Researcher: The target is a DUF2017 family protein from Microbacterium: MELAEGEADYLTELLEQYRELVVSAPHHDPAVARLSPDAYPDDAEASAEFRRLTSDEVSERRFADLDVVLDLLRSRPSTASPGTPVTLRLDPVGQSAWLRALAGLRLVLATRIGIDDENPEAPGDPRYDVYEWLGYRQEMLLRSLEA

The starting antibody Fv, with heavy (HC) and light (LC) chains each numbered sequentially, is: VH: EVQLVQSGAEVKKPGASVKVSCKASGYSFYLYPWYWVRQAPGQGLEWIGEIFVIFAILNFNEKFKSRATLTVDTSTSTAYLELSSLRSEDTAVYYCARRGKDSYWGQGTLVTVSS VL: DIQMTQSPSSLSASVGDRVTITCKASQNIRGFLAWFQQKPGKAPKGLIYSSSSLQSGVPSRFSGSGSGTDFTLTISSLQPEDFATYYCQQRRNSPKTFGQGTKVEIK

In silico complex, binder last:
Amino acid sequence: MELAEGEADYLTELLEQYRELVVSAPHHDPAVARLSPDAYPDDAEASAEFRRLTSDEVSERRFADLDVVLDLLRSRPSTASPGTPVTLRLDPVGQSAWLRALAGLRLVLATRIGIDDENPEAPGDPRYDVYEWLGYRQEMLLRSLEA
Amino acid sequence: EVQLVQSGAEVKKPGASVKVSCKASGYSFYLYPWYWVRQAPGQGLEWIGEIFVIFAILNFNEKFKSRATLTVDTSTSTAYLELSSLRSEDTAVYYCARRGKDSYWGQGTLVTVSS
Amino acid sequence: DIQMTQSPSSLSASVGDRVTITCKASQNIRGFLAWFQQKPGKAPKGLIYSSSSLQSGVPSRFSGSGSGTDFTLTISSLQPEDFATYYCQQRRNSPKTFGQGTKVEIK
């Protein structure tokens, strides 16, 4: 996984703030609700019950994923020249942690800017540029795993 | 050169309120978390709280939570700290700062609380 | 609240000396630590973030290390402009507390 140094720095900041949101986990926050998609798409009551039964395990996985991702970002060389790519080498645990972390981060941002199936874009919102950039990074990671 | 410009020094009486501004020039300041720190004369740094508009995150040091308000005006790229029910121990230099790989700090605002 | 304890509180050193400042957290903060430099009458300046990453424009003689509870700022060869007070800050949990500071003075 290759990132420009400035991209790695900004992604570190976003993931740290996402982690703080997940740690506080206010259950009335719509972004927190979106992080736990319906297990039974045609049955909201069953899906809510599934989330209730699994919430501690899902939260622990998110913390573990974010710790892995942030540790990898923190261990990168700090003396890279401007414009020099940062290369992160990911084992299978790191790959999964990164994919889930990026997906969760994108869902929080989508919720804050009002992106859903009815409103798939927000091109006038500067936060949408961040959302699209995260989507690009997620796509690049997926492609690197298929090669 | 200066990237963050804070409002000028203030003198207040106990029980009053103060509102310190921090204006960022020439970039999208709402894309990064902003935080406030104070420093009493001859003392160390004390973290007050932070605001991150993208995630609607607002965190306070519990010491200040009942008296402090953090806001952002994105149209003017300005962050505000308001501190109410001032006491003499609130006398300090108040700093705004932006998180990120570039170290951006305001020049500081001296608030003096005396009767 | 996570307490941050710096050592030493002050030190005297000569230009060219290797200076080491330590910071200890009361709880595991993994790598969520920053270092700052402050000169009298000036705003703090960021040096290190995420335990060991240099902030933009910071000379390579500054380095940070550590994880968990024990952290170190090292100045490999002290320069005249490095005489200042240094602070660590944990960023894992709110409140994002600072250490009490370490004053580095000319000998």

All structures and outcomes here are computational predictions about the interface, not measurements.

What does LC F32H/L54F do to complex formation?

Modeller: Complex formation is predicted to be disfavoured, so the starting design remains the baseline. LC F32, in CDR-L1, rests against target E16 and L70, while LC L54, in CDR-L2, only grazes target S78. Losing the phenyl ring may be the greater cost, but the variant cannot be placed reliably.

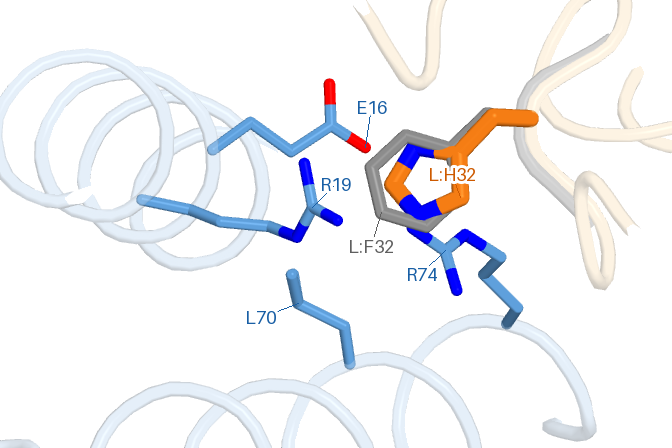
LC F32H near target E16 and L70, with the old side chain gray, the new one orange and target residues blue. Only one of the repeated predictions is pictured each time, with dashes for its possible hydrogen bonds; the text counts only contacts that most of the models share.

Researcher: Does HC I57V/G100D reduce affinity?

Modeller: Yes, predicted affinity falls sharply. HC I57, in CDR-H2, leans on target Q17, and HC G100, in CDR-H3, skims target E13. No dependable pose emerges, but valine shortens the reach, and aspartate may repel E13.

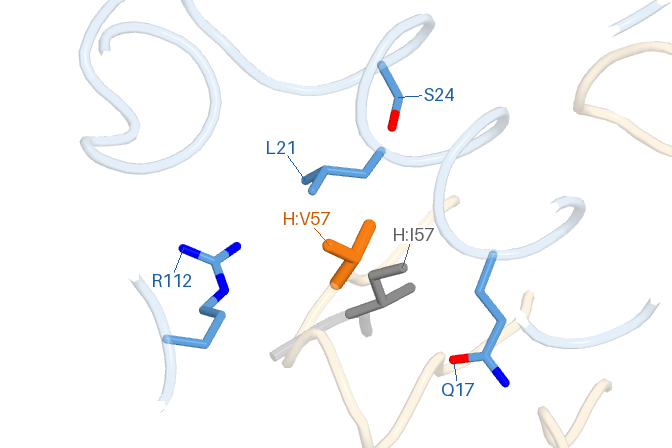
HC I57V near target Q17, L21 and S24.

Researcher: After HC R99V with LC F32Y, does the binder attach better?

Modeller: No, it is expected to attach about as before, and neither edit is kept. In CDR-H3, valine gives up HC R99's salt bridges to target E13 and E16. LC Y32 keeps target L70 and trades E16 for R74. Either those bridges are dispensable here or the tyrosine compensates.

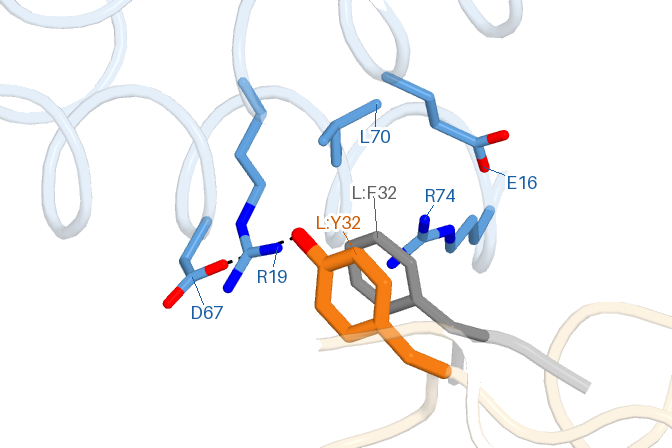
LC F32Y near target E16, L70 and R74.

Researcher: Is HC P33V/F55D better, worse or the same as the baseline?

Modeller: Far worse in predicted binding, with no trustworthy pose. HC F55, in CDR-H2, nestles among target L14, Q17, Y18, L105, V108 and L109. Burying a charge in that largely hydrophobic patch is probably costly, though replacing HC P33, which meets target E13 and Q17 from CDR-H1, may contribute.

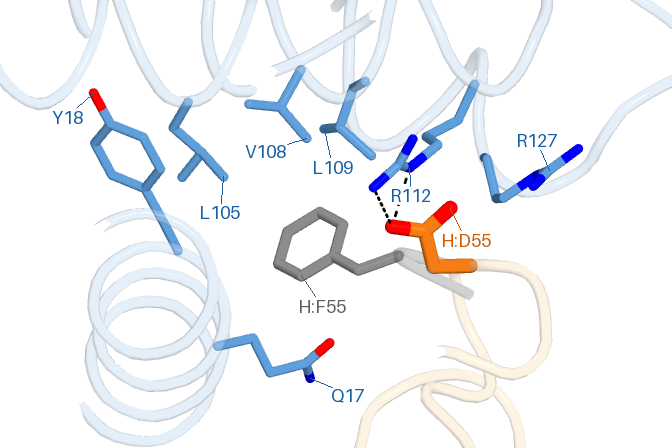
HC F55D near target Y18, L105, V108 and L109.

Researcher: Would HC Y32I/P33S/R99K make binding worse or better?

Modeller: Much worse, by prediction. The edits remove an aromatic ring from target Y10, a rigid proline from E13 and Q17, and the arginine bridging E13 and E16. Lysine preserves the charge, so CDR-H1 seems the likelier problem, but the new contacts are uncertain.

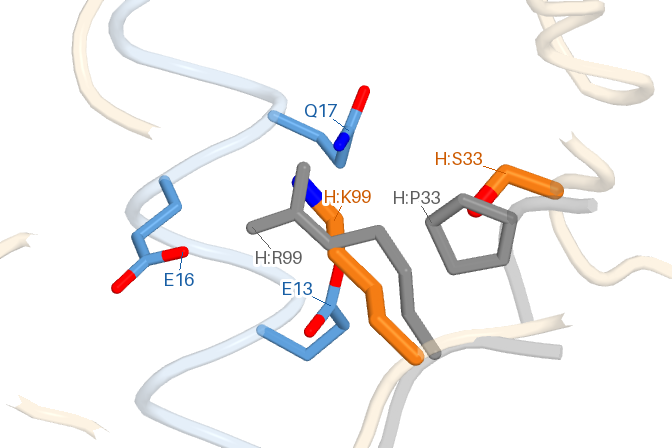
HC R99K and P33S, laid onto the earlier design's pose, near target E13, E16 and Q17.

Researcher: How does HC L31V/Y32V with LC L54A affect complex formation?

Modeller: It is predicted to be strongly disfavoured. In the baseline, target Y10 hydrogen-bonds to the HC L31 backbone and lies against HC Y32, while LC L54 is peripheral. Two short, branched valines may support Y10 poorly, though there is no reliable pose to check.

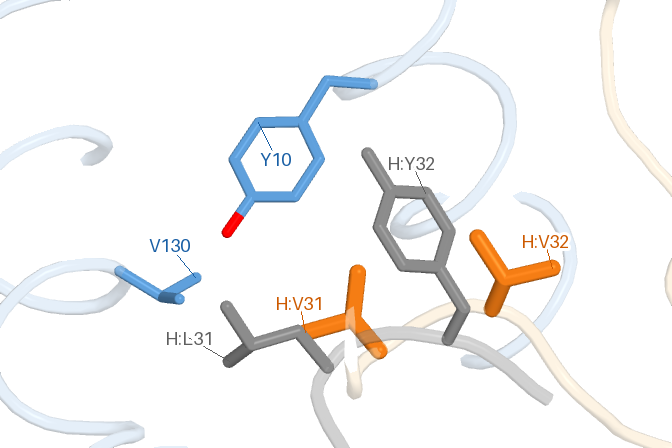
HC L31V/Y32V near target Y10 and V130.

Researcher: Does HC F55Q with LC L54Y lower affinity?

Modeller: Yes, computed affinity drops steeply, and the placement is unresolved. Glutamine is neutral, so polarity even without charge may be unwelcome beside target L105, V108 and L109. The LC edit, out by target S78, cannot be excluded as a cause.

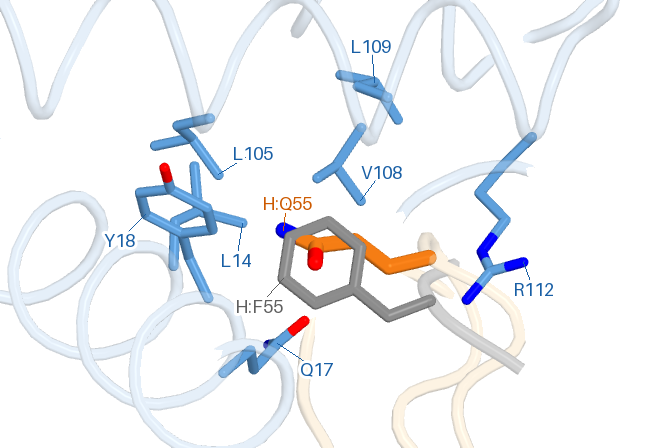
HC F55Q near target Y18, L105, V108 and L109.

Researcher: Does the binder attach better after HC E50P/A56S?

Modeller: No, it is predicted to attach far less well. In CDR-H2, HC E50 sits near the like-charged target E20, and HC A56 brushes target R112. These contacts don't explain the loss, and the variant has no settled pose. Proline might distort the strand supporting the loop.

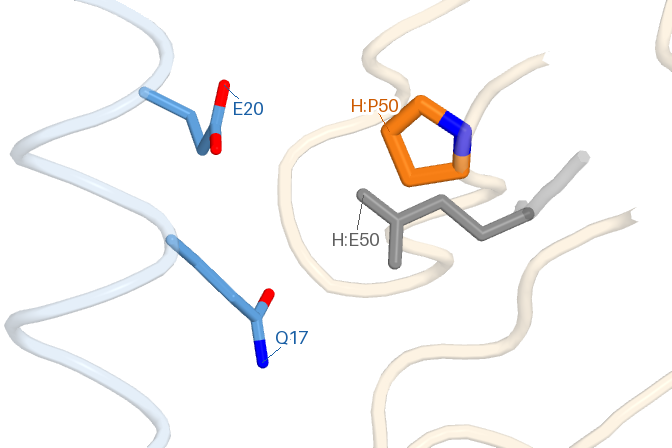
HC E50P near target Q17 and E20.

Researcher: How does HC I54L/I57F compare with the baseline?

Modeller: Predicted binding is better, and this becomes the baseline. In CDR-H2, HC L54 retains target R127 and adds L109. HC F57 leaves target Q17 to spread over E20, L21, S24 and A25. Broader nonpolar coverage plausibly helps, although HC F55 loses target L14 and Y18, and neither edit can be credited alone.

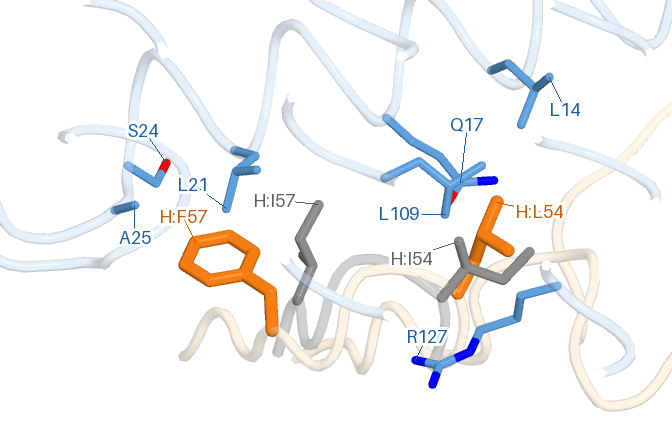
HC I54L/I57F near target L21, S24, A25, L109 and R127.

Researcher: What happens to complex formation with HC L31Y/R99E and LC G31V?

Modeller: It is predicted to be disfavoured, so the baseline stands. HC Y31 keeps target Y10 and reaches V130, but HC E99 forfeits the salt bridge to target E13, putting acid near acid. LC V31 presses against target R74 in place of a backbone hydrogen bond. Those polar losses may outweigh the added packing.

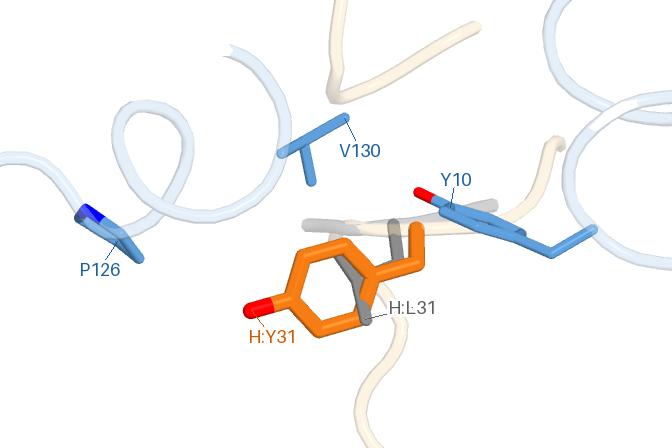
HC L31Y near target Y10, P126 and V130.

Researcher: Does HC A56K with LC F32R reduce affinity?

Modeller: No, predicted affinity rises, and both edits carry forward. LC R32 gives up the ring's contacts with target R19, L70 and R74 but forms a salt bridge with E16. HC K56 lands near target R127, a like charge. The new bridge may outweigh that repulsion, perhaps aided by another between HC R99 and target E20.

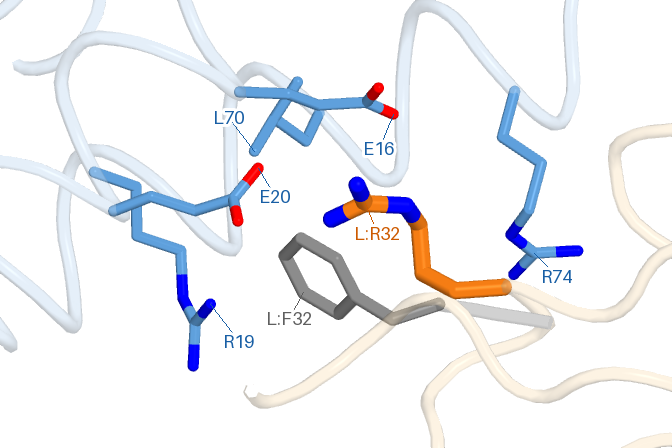
LC F32R near target E16, R19, L70 and R74.

Researcher: After HC F57V/R99G, is attachment better?

Modeller: No, modelled attachment is weaker, and the baseline holds. HC V57 still meets target E20 and L21, but HC G99 loses the salt bridges to target E13 and E20. CDR-H1 also shifts, losing contacts with target Y10 and P126, so the cost may extend beyond the edited sites.

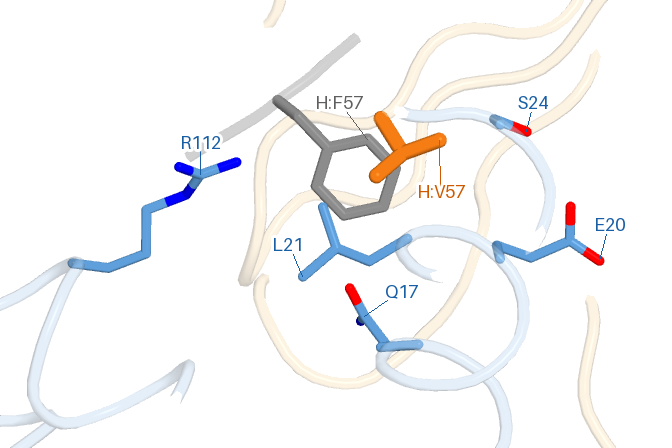
HC F57V near target E20 and L21.

Researcher: Is HC K101R with LC R30N better, worse or the same?

Modeller: About the same in predicted binding, so it isn't adopted. In CDR-H3, HC R101 preserves lysine's salt bridge to target D9. LC N30 loses the bridges to target D67 and D71 but keeps its backbone hydrogen bond to R74, suggesting those bridges add little.

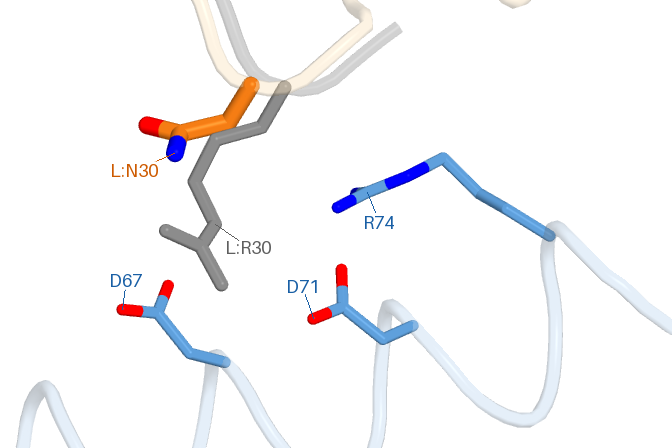
LC R30N near target D67, D71 and R74.

Researcher: Would HC P33H/F55M/G100K worsen or improve binding?

Modeller: It is expected to worsen it greatly. HC M55 holds target Q17 and L109 but loses L105 and V108. HC H33 makes only glancing contact with target Q17, and HC K100 finds no steady partner. Contacts with target Y10 and the HC R99 bridge to target E13 also go, so several losses probably combine.

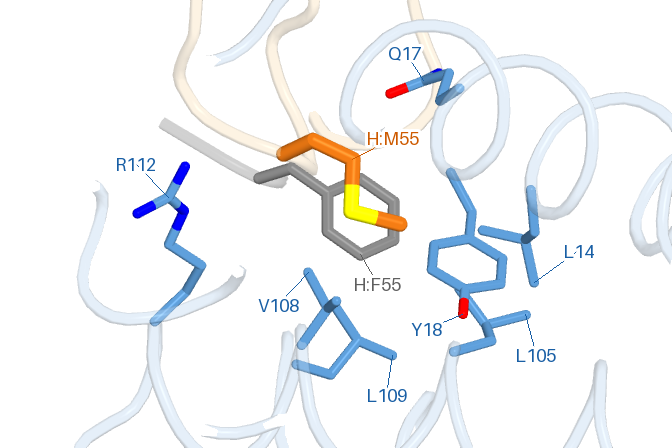
HC F55M near target Q17, L105, V108 and L109.

Researcher: What does HC F55L/K56E with LC R92Q do to complex formation?

Modeller: Complex formation is predicted to be favoured, and all three edits are kept. HC L55 retains phenylalanine's contacts and regains target Y18. HC E56 turns a like-charge pairing with target R127 into a salt bridge and adds a backbone hydrogen bond to R112. In CDR-L3, LC Q92 loses a bridge to target D67, but keeps its backbone bond to R19 without bringing positive charge alongside. Better charge matching is a plausible explanation, though no edit is isolated.

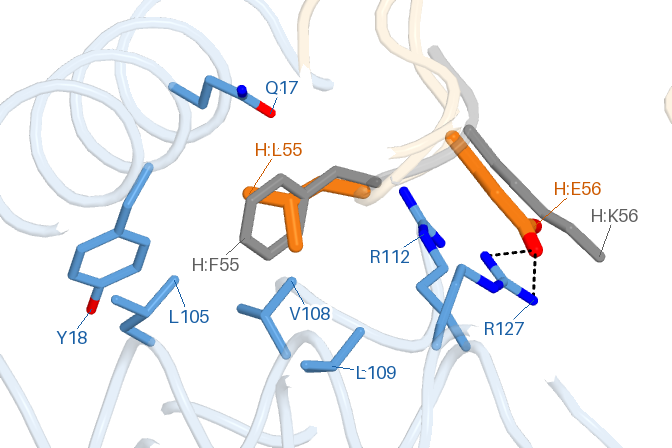
HC F55L/K56E near target Y18, L109, R112 and R127.

Researcher: Which design is best overall?

Modeller: The one from that round, predicted to bind far better than the start. It carries HC I54L/F55L/A56E/I57F and LC F32R/R92Q: VH: EVQLVQSGAEVKKPGASVKVSCKASGYSFYLYPWYWVRQAPGQGLEWIGEIFVLLEFLNFNEKFKSRATLTVDTSTSTAYLELSSLRSEDTAVYYCARRGKDSYWGQGTLVTVSS VL: DIQMTQSPSSLSASVGDRVTITCKASQNIRGRLAWFQQKPGKAPKGLIYSSSSLQSGVPSRFSGSGSGTDFTLTISSLQPEDFATYYCQQRQNSPKTFGQGTKVEIK

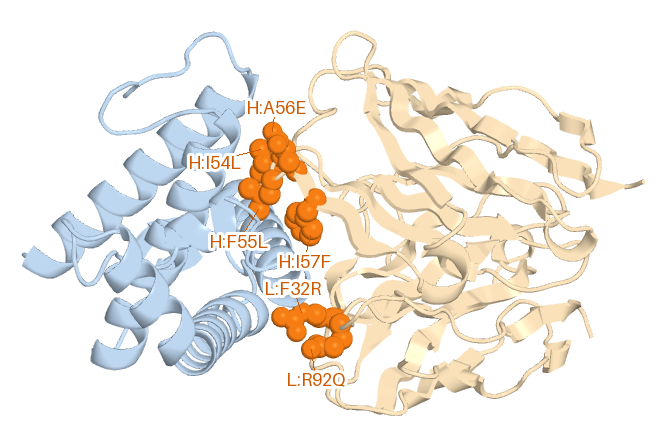
The final complex, with the target pale blue, the binder pale orange and side chains differing from the start as orange spheres.

Researcher: What does this target want from a binder?

Modeller: The predictions favour a hydrophobic CDR-H2: leucine or phenylalanine at HC 55 against target L105, V108 and L109, flanked by HC L54 reaching target L109 and HC F57 covering target L21. They also favour complementary charges, with HC E56 facing target R127, and LC R32, LC K96, HC R99 and HC K101 facing the target's acidic stretch of D9, E13, E16 and E20. Neutral LC Q92 suits target R19. Not every bridge looks essential, since variants lacking HC R99 or LC R30 can hold level.

Keep HC Y32 and P33 against target Y10 and Q17. Avoid polar residues, and possibly methionine, at HC 55, as well as proline at HC 50, valine at HC 57 and charges at HC 100. Because every round combines edits, each of these preferences is an inference.